# Redesigning an Antibody Fv Against DUF551 Domain-Containing Protein

Target, DUF551 domain-containing protein (possibly one domain of it), whose residues carry no prefix below: MNKILTFHSNNEKPKTDCKNKIALLYNPCDGYHLAEWISFNDNDEFEGFYSFKGNRFSDNFYTLWAILPDFLEN

Starting antibody Fv, whose residues carry H: or L: for heavy or light chain and are numbered sequentially along each chain: VH: QVQLVQSGAEVKKPGSSVKVSCKASGGSFSRYAASWVRQAPGQGLEWMGGILFNDGRTNYAQKFQGRVTITADESTSTAYMELSSLRSEDTAVYYCARSILGRNEDDDDDDDDRYIWGQGTTVTVSS VL: QSALTQPASVSASPGQSITISCTGTSSDIFSGAAVSWYQQHPGKAPKLLIFDDSKRASGVSHRFSGSKSGNTASLTISGLQAEDEADYYCASEGLYGRSVFGTGTKVTVL

The two are predicted to dock like this:
């Protein structure tokens, strides 16, 4: 089964259904970066993308973002 | 308005431990990280570690790993930092801080609450 | 371990503009890391000026501006005033609060 990545502009914020998923950030000069949205409550607003080392990506560092598909068994 | 109120100054002997408290008054640590930063006399700011208040996960600067323990009490909105095996070079002002995780361009109502600092706690380590 | 390097001191006359640099050790993550800036007057706790590289905190004068290019963030103070005499720190923004502070810059108003 093919999976499709949908890239969003950095003007759009992830919605609550993106919590606990891995994001792919795109910067035209630096390429792709893995990140995650970390949230503690279902009602929390998007707070930022973090590297796996816990550093916050600047909101203007990336121009596009996408949520990676879950490749668990069908 | 939220304030972080820290416990009072302490004078300690080398080899002992100190535990500093930091209470959020007029607000809470919910949805925030609580962190501890110290400043030796005439020196810069040094991050010691932090805790994700509702999650309980901690991260410590390597310099303090094994000597520092950061804890949180959700019921009292209080963070604690305990530093053991004190040395004279641990003489400093110890600040707690509360920081919101993440920021976005559309949210400006919480800017005053994004990063707030306690008043500092002076710990003096002397023989 | 990596640190954020700042000049030790900067001085200028009232009305002039100054720029304080904050340079990190190179890595893919650090080049995109969000940076904040703090002002500290003697005997007081630090105060947030700039977050997310360039956004001013509430109540902060428009004389303060932040920018970032590559591994270097910059704080610019235009129209320098006597009350701007203080220590200034950059910091990376992290999940556990701030994880790396800059070395600090003392600003002197001549």

Every structure and every binding verdict here was computed by structure prediction; none was measured.

## L:G32Y

Our first design changed one residue in CDR-L1, glycine to tyrosine at L:32. The mutation was predicted to be advantageous, and the design became the running best. The original glycine offered the target only a backbone-backbone hydrogen bond with S58. Tyrosine kept that bond, added a hydrogen bond to S51, and lay against S51, N55, F57 and F61. A likely reason is that a large aromatic ring gave this phenylalanine-containing patch a surface that glycine lacks.

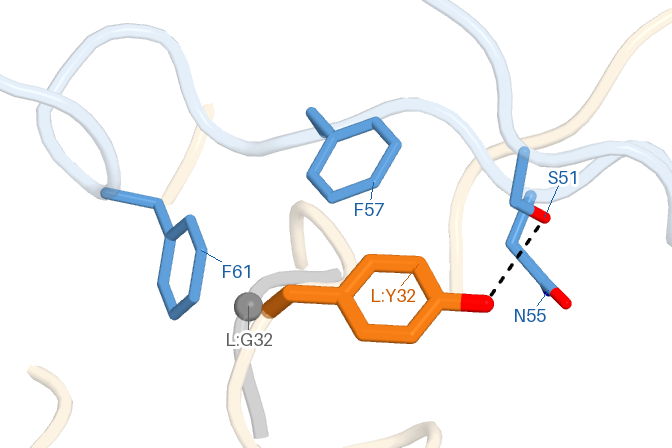
Close-up of L:G32Y, with the old side chain in gray, the new one in orange and target residues S51, N55, F57 and F61 in blue. Only one of the repeated predictions is pictured each time, with dashes for its possible hydrogen bonds; a bond that most other predictions lack is treated as absent in the text.

## H:L101W/L:S31L/L:S54D

Next came three mutations together, in CDR-H3, CDR-L1 and CDR-L2. This design was expected to be a weaker binder than the running best, which stayed in place. H:L101 had rested on target F40; tryptophan moved to E47, adding a backbone hydrogen bond there. L:L31 gained contact with F61, and L:D54 formed a hydrogen bond to N60. Against those gains, L:Y32 lost its hydrogen bond to S51 and its contact with N55, while L:K55 lost its salt bridge with D59. Placing an acid beside L:K55 may have disturbed that charge pairing, but the three mutations cannot be judged separately.

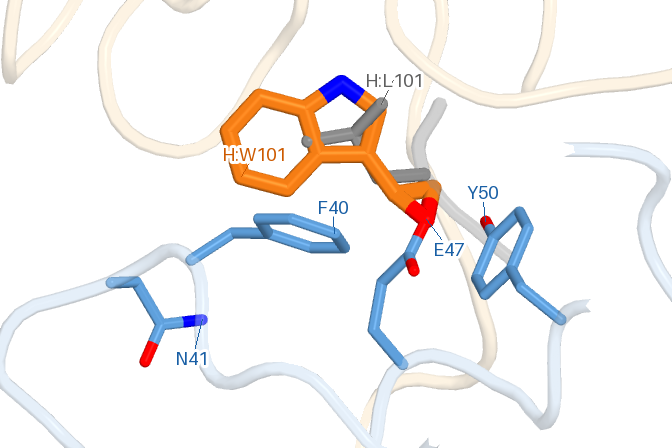
Close-up of H:L101W, with target residues F40, N41, E47 and Y50.

## L:R98P

Here a single arginine in CDR-L3 became proline. The modelled interface improved, and this design took over as the running best. Yet neither L:R98 nor L:P98 had a steady contact with the target. The differences appeared on the heavy chain: H:N54 now rested on F40, and H:R103 formed a backbone-backbone hydrogen bond with E45 and lay against E47. The contacts show what accompanied the predicted gain, not how a change at L:98 produced it.

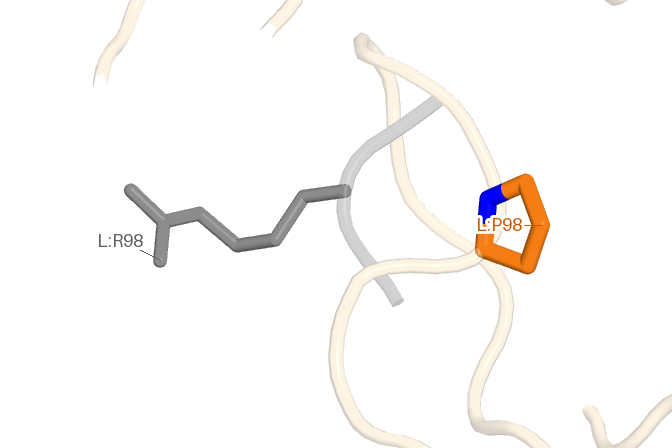
Close-up of L:R98P, with the old binder laid onto the new pose; no target residue is close enough to be drawn.

## H:R114H/L:Y32H/L:D53S

This design altered CDR-H3, CDR-L1 and CDR-L2 at once. It was predicted to be strongly damaging, so the running best held. H:R114 had made a salt bridge with target E47, despite sitting near the like-charged R56; histidine made no steady contact. L:H32 still touched F57 and F61 but lost S51 and N55. L:S53 no longer made the hydrogen bond to S58 that aspartate had made. The whole pose also shifted, and H:R103 lost its bond with E45. Losing a firmly charged partner for E47 may have contributed, but the blame is shared among three mutations.

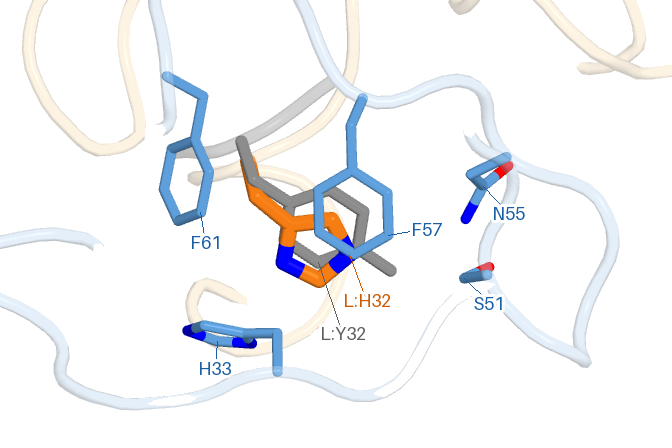
Close-up of L:Y32H, with target residues H33, S51, N55, F57 and F61.

## H:L52K/H:N54I/H:L101M

Now three heavy-chain mutations, two in CDR-H2 and one in CDR-H3. Together they brought a predicted loss, and the running best was unchanged. All three original residues had rested on target F40. Lysine at H:52 still did, but isoleucine at H:54 made only slight contact around F40, and methionine at H:101 merely came near E47. H:R103 also lost its links to E45 and E47, including a salt bridge with E47. That lost charge pairing is a plausible part of the explanation, though no single mutation can be held responsible.

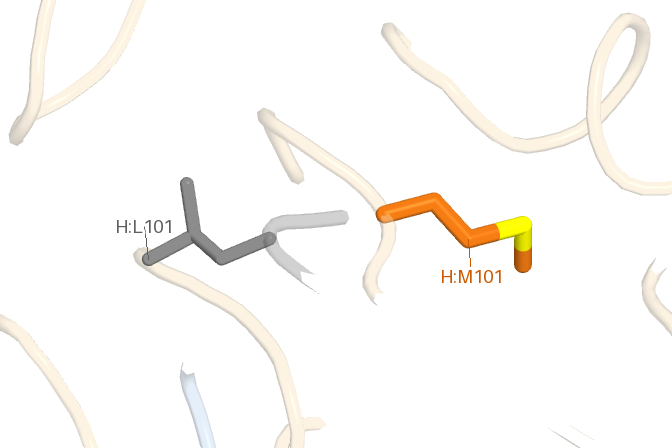
Close-up of H:L101M, with the old binder laid onto the new pose; no target residue is close enough to be drawn.

## H:L52Y/L:Y32W/L:L95P

This design combined changes in CDR-H2, CDR-L1 and CDR-L3. The modelled interface deteriorated badly, leaving the running best where it was. H:Y52 stayed on F40, and L:W32 kept all the listed contacts of L:Y32. L:P95 gave up the backbone-backbone hydrogen bond with target G54 and the contact with I38, though it reached F40 and G54. H:R31 gained a salt bridge with E45, while H:R114 lost its own with E47, and H:R103 let go of both E45 and E47. The lost arginine contacts with acidic residues may outweigh the one gained, but that doesn't tell us which mutation mattered.

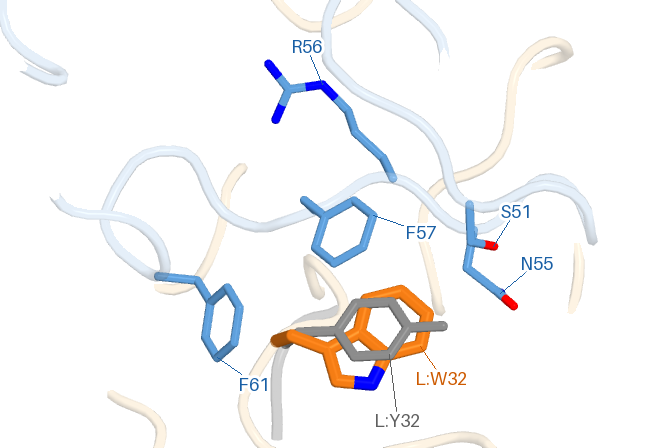
Close-up of L:Y32W, with target residues S51, N55, R56, F57 and F61.

## H:G102N/L:A33G/L:L95G

Three positions again: one in CDR-H3, one in CDR-L1 and one in CDR-L3. The design was predicted to be highly deleterious, and the running best survived. H:N102 stayed at the edge of E45 and E47, much as glycine had. L:G33 kept its backbone hydrogen bond to S58. At L:95, glycine preserved the backbone pairing with G54 but lost leucine's contacts with I38 and Y50. Glycine has no bulky side chain to cover those residues, which may explain part of the loss. Nearby, L:Y32 also left N55 and L:A34 left S58.

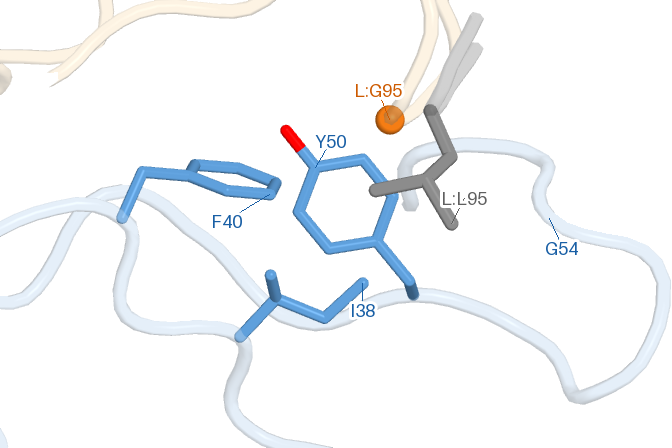
Close-up of L:L95G, with target residues I38, F40, Y50 and G54.

## H:R57I

A single mutation, arginine to isoleucine in CDR-H2. On its own it was predicted to be severely damaging, and the running best remained. That is striking, because H:R57 had only grazed target F40, and isoleucine made no steady contact at all. The larger changes lay elsewhere: H:N54 left F40, and H:R103 lost its backbone pairing with E45 and its contact with E47. Removing a positive charge near an acidic stretch of target may have hurt, though the direct contacts alone don't explain so large an effect.

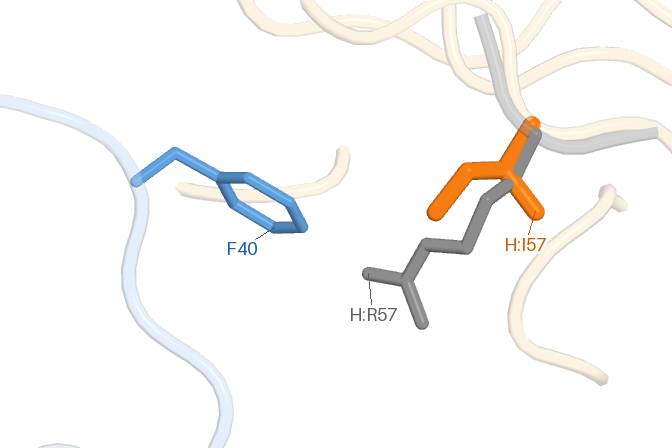
Close-up of H:R57I, with target residue F40.

## H:R31N/L:I29L/L:Y32E

This design changed CDR-H1 once and CDR-L1 twice. It was expected to be a much weaker binder, so the running best stood. H:N31 exchanged target D44 for N41. L:L29 lost the light contact that isoleucine had made near K53 and N55. L:E32 still reached F57 and F61 but lost S51, N55 and one hydrogen bond to S58. H:R103 also lost its salt bridge with E47. A charged, non-aromatic glutamate seems a poor match for the phenylalanines, but its share of the loss is not isolated.

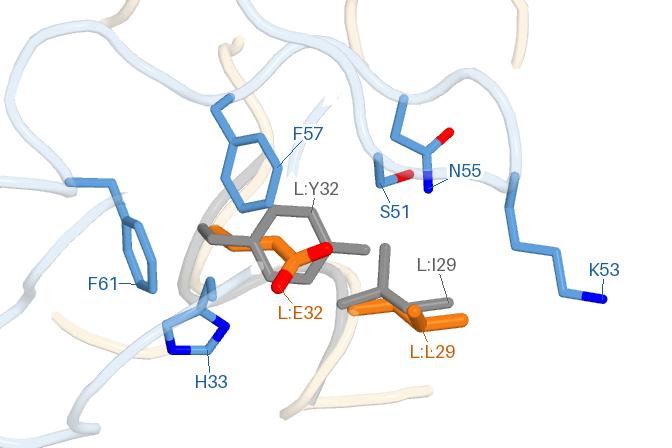
Close-up of L:Y32E and L:I29L, with target residues H33, S51, K53, N55, F57 and F61.

## H:I100R/H:D108P/L:A33V

Two CDR-H3 mutations were joined here by one in CDR-L1. The combination was predicted to be beneficial and became the new running best. H:I100 had only skimmed target E47; arginine lay against it and formed a salt bridge. L:V33 gained contact with N55 while keeping its backbone hydrogen bond to S58. H:108 had no steady contact before or after. The new opposite-charge pairing at E47 is the most visible candidate for the gain, but the mutations were not separated.

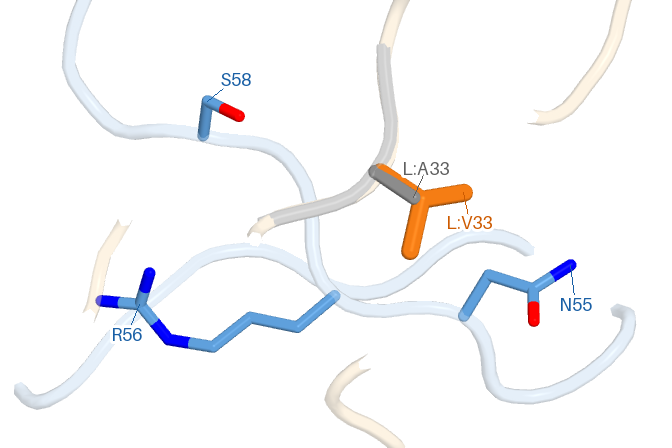
Close-up of L:A33V, with target residues N55, R56 and S58.

## H:R31S

We return to CDR-H1, this time with arginine to serine alone. The result was a predicted loss, and the running best was kept. H:R31 had lain against target D44; serine sat against N41 instead. H:N54 left F40, and H:R100 lost its contact and salt bridge with E47. The simplest inference is that uncharged serine cannot replace arginine's attraction to an acidic neighbor.

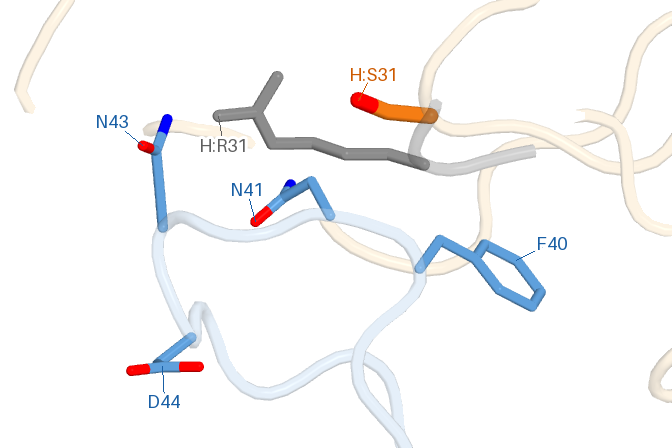
Close-up of H:R31S, with target residues F40, N41, N43 and D44.

## L:S31V

In CDR-L1, serine became valine. The change was predicted to be neutral, so the running best was retained. Both side chains made only marginal contact with target D30 and F61. L:Y32 did lose its contact with N55, without a clear predicted cost. Position 31 probably sits too far out for this change in polarity to matter much.

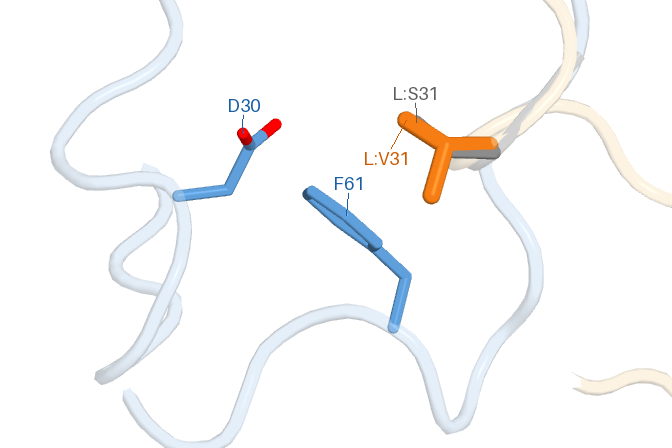
Close-up of L:S31V, with target residues D30 and F61.

## L:G94P

One glycine in CDR-L3 was replaced by proline. This was predicted to be severely deleterious, and the running best did not change. L:G94 had sat close to Y50, G54, N55 and R56 on the target. With proline, the model could not settle on a trustworthy binding arrangement, so there are no new contacts to interpret. Proline's extra bulk in a close-fitting spot is a reasonable suspect, no more.

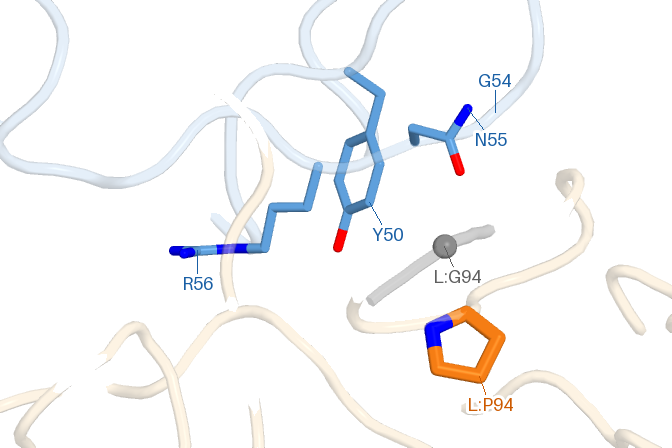
Close-up of L:G94P, with target residues Y50, G54, N55 and R56.

## H:G102L

In CDR-H3, glycine gave way to leucine. The mutation was predicted to be tolerated, with no real gain, and the running best stayed. Glycine had only brushed D44, E45 and E47; leucine made fuller contact with I38, S39, F40 and D44. Meanwhile, L:Y32 lost N55. Added greasy surface may have been offset elsewhere, but the contacts don't settle it.

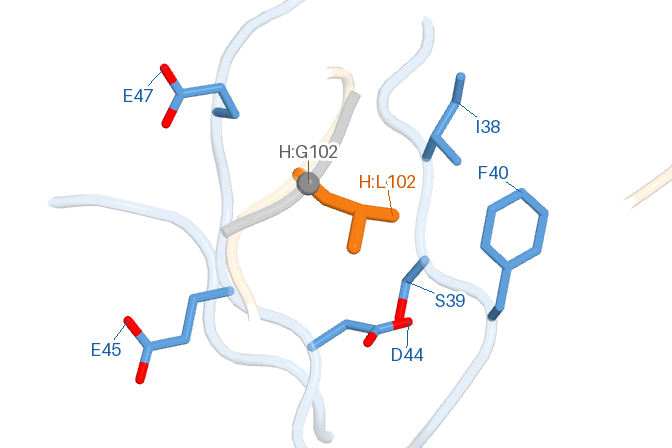
Close-up of H:G102L, with target residues I38, S39, F40, D44, E45 and E47.

## H:R114N

This mutation replaced the CDR-H3 arginine with asparagine, with nothing else altered. The design was expected to be a weaker binder, and the running best was untouched. H:R114 had paired with E47 while sitting near like-charged R56. Asparagine made no steady contact. Losing the salt bridge probably cost more than easing the crowding with R56 returned.

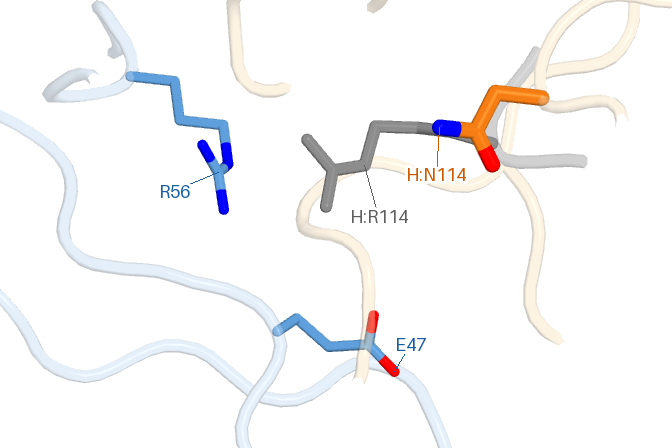
Close-up of H:R114N, with target residues E47 and R56.

## L:V33T

In CDR-L1, valine became threonine. The predicted effect was neutral, and the running best kept its place. Threonine still touched target N55, but the backbone hydrogen bond to S58 disappeared. L:Y32 also lost N55 and its own backbone hydrogen bond to S58. Why those losses had no clear predicted cost, the contacts don't say; valine and threonine are at least similar in size.

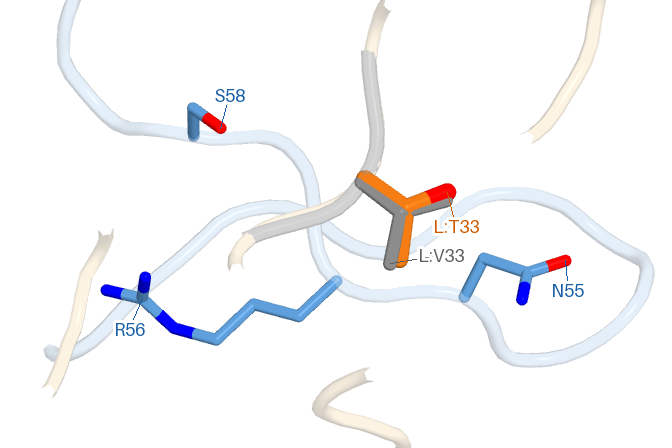
Close-up of L:V33T, with target residues N55, R56 and S58.

## The Overall Best

The overall best was the H:I100R/H:D108P/L:A33V design, which also carried L:G32Y and L:R98P. It was expected to be a far stronger binder than the starting antibody.

Final antibody Fv: VH: QVQLVQSGAEVKKPGSSVKVSCKASGGSFSRYAASWVRQAPGQGLEWMGGILFNDGRTNYAQKFQGRVTITADESTSTAYMELSSLRSEDTAVYYCARSRLGRNEDDPDDDDDRYIWGQGTTVTVSS VL: QSALTQPASVSASPGQSITISCTGTSSDIFSYVAVSWYQQHPGKAPKLLIFDDSKRASGVSHRFSGSKSGNTASLTISGLQAEDEADYYCASEGLYGPSVFGTGTKVTVL

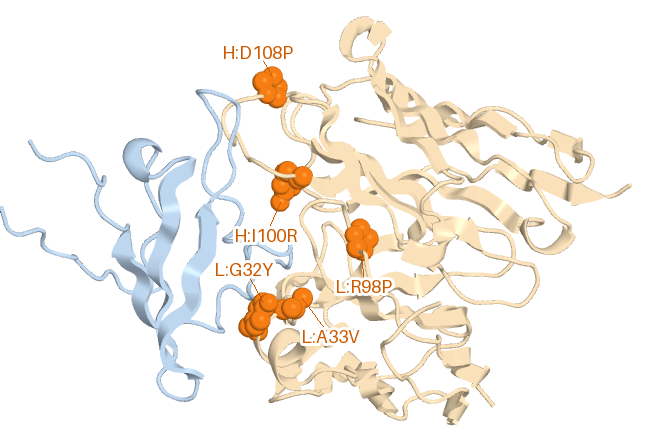
The whole final complex, with the target in pale blue, the binder in pale orange and the side chains that differ from the start as orange spheres.

## What This Target Wants from a Binder

On the heavy chain, the predictions favored positive charge facing target D44, E45 and E47. Arginine was favored at H:31, H:57 and H:114, where single swaps to uncharged residues were all predicted to hurt. Arginine at H:100 looked helpful too, though it arrived in a combination. H:102 accepted leucine without a predicted benefit.

On the light chain, the predictions favored tyrosine at L:32, against S51, N55, F57 and F61. Histidine, glutamate and tryptophan there appeared only in losing combinations, so tryptophan in particular remains unresolved. L:33 tolerated valine or threonine. Leucine at L:95 covered I38, Y50 and G54, and is worth keeping, though its replacements were never tested alone. L:D52 and L:E93 paired with R56, and L:K55 with D59, so those charges are sensible to preserve.

As for proline, position decided everything: it was favored at L:98 but strongly disfavored at L:94, where glycine should stay. Above all, the predictions advise against stripping arginines from the heavy-chain side, even one whose direct contact looks minor.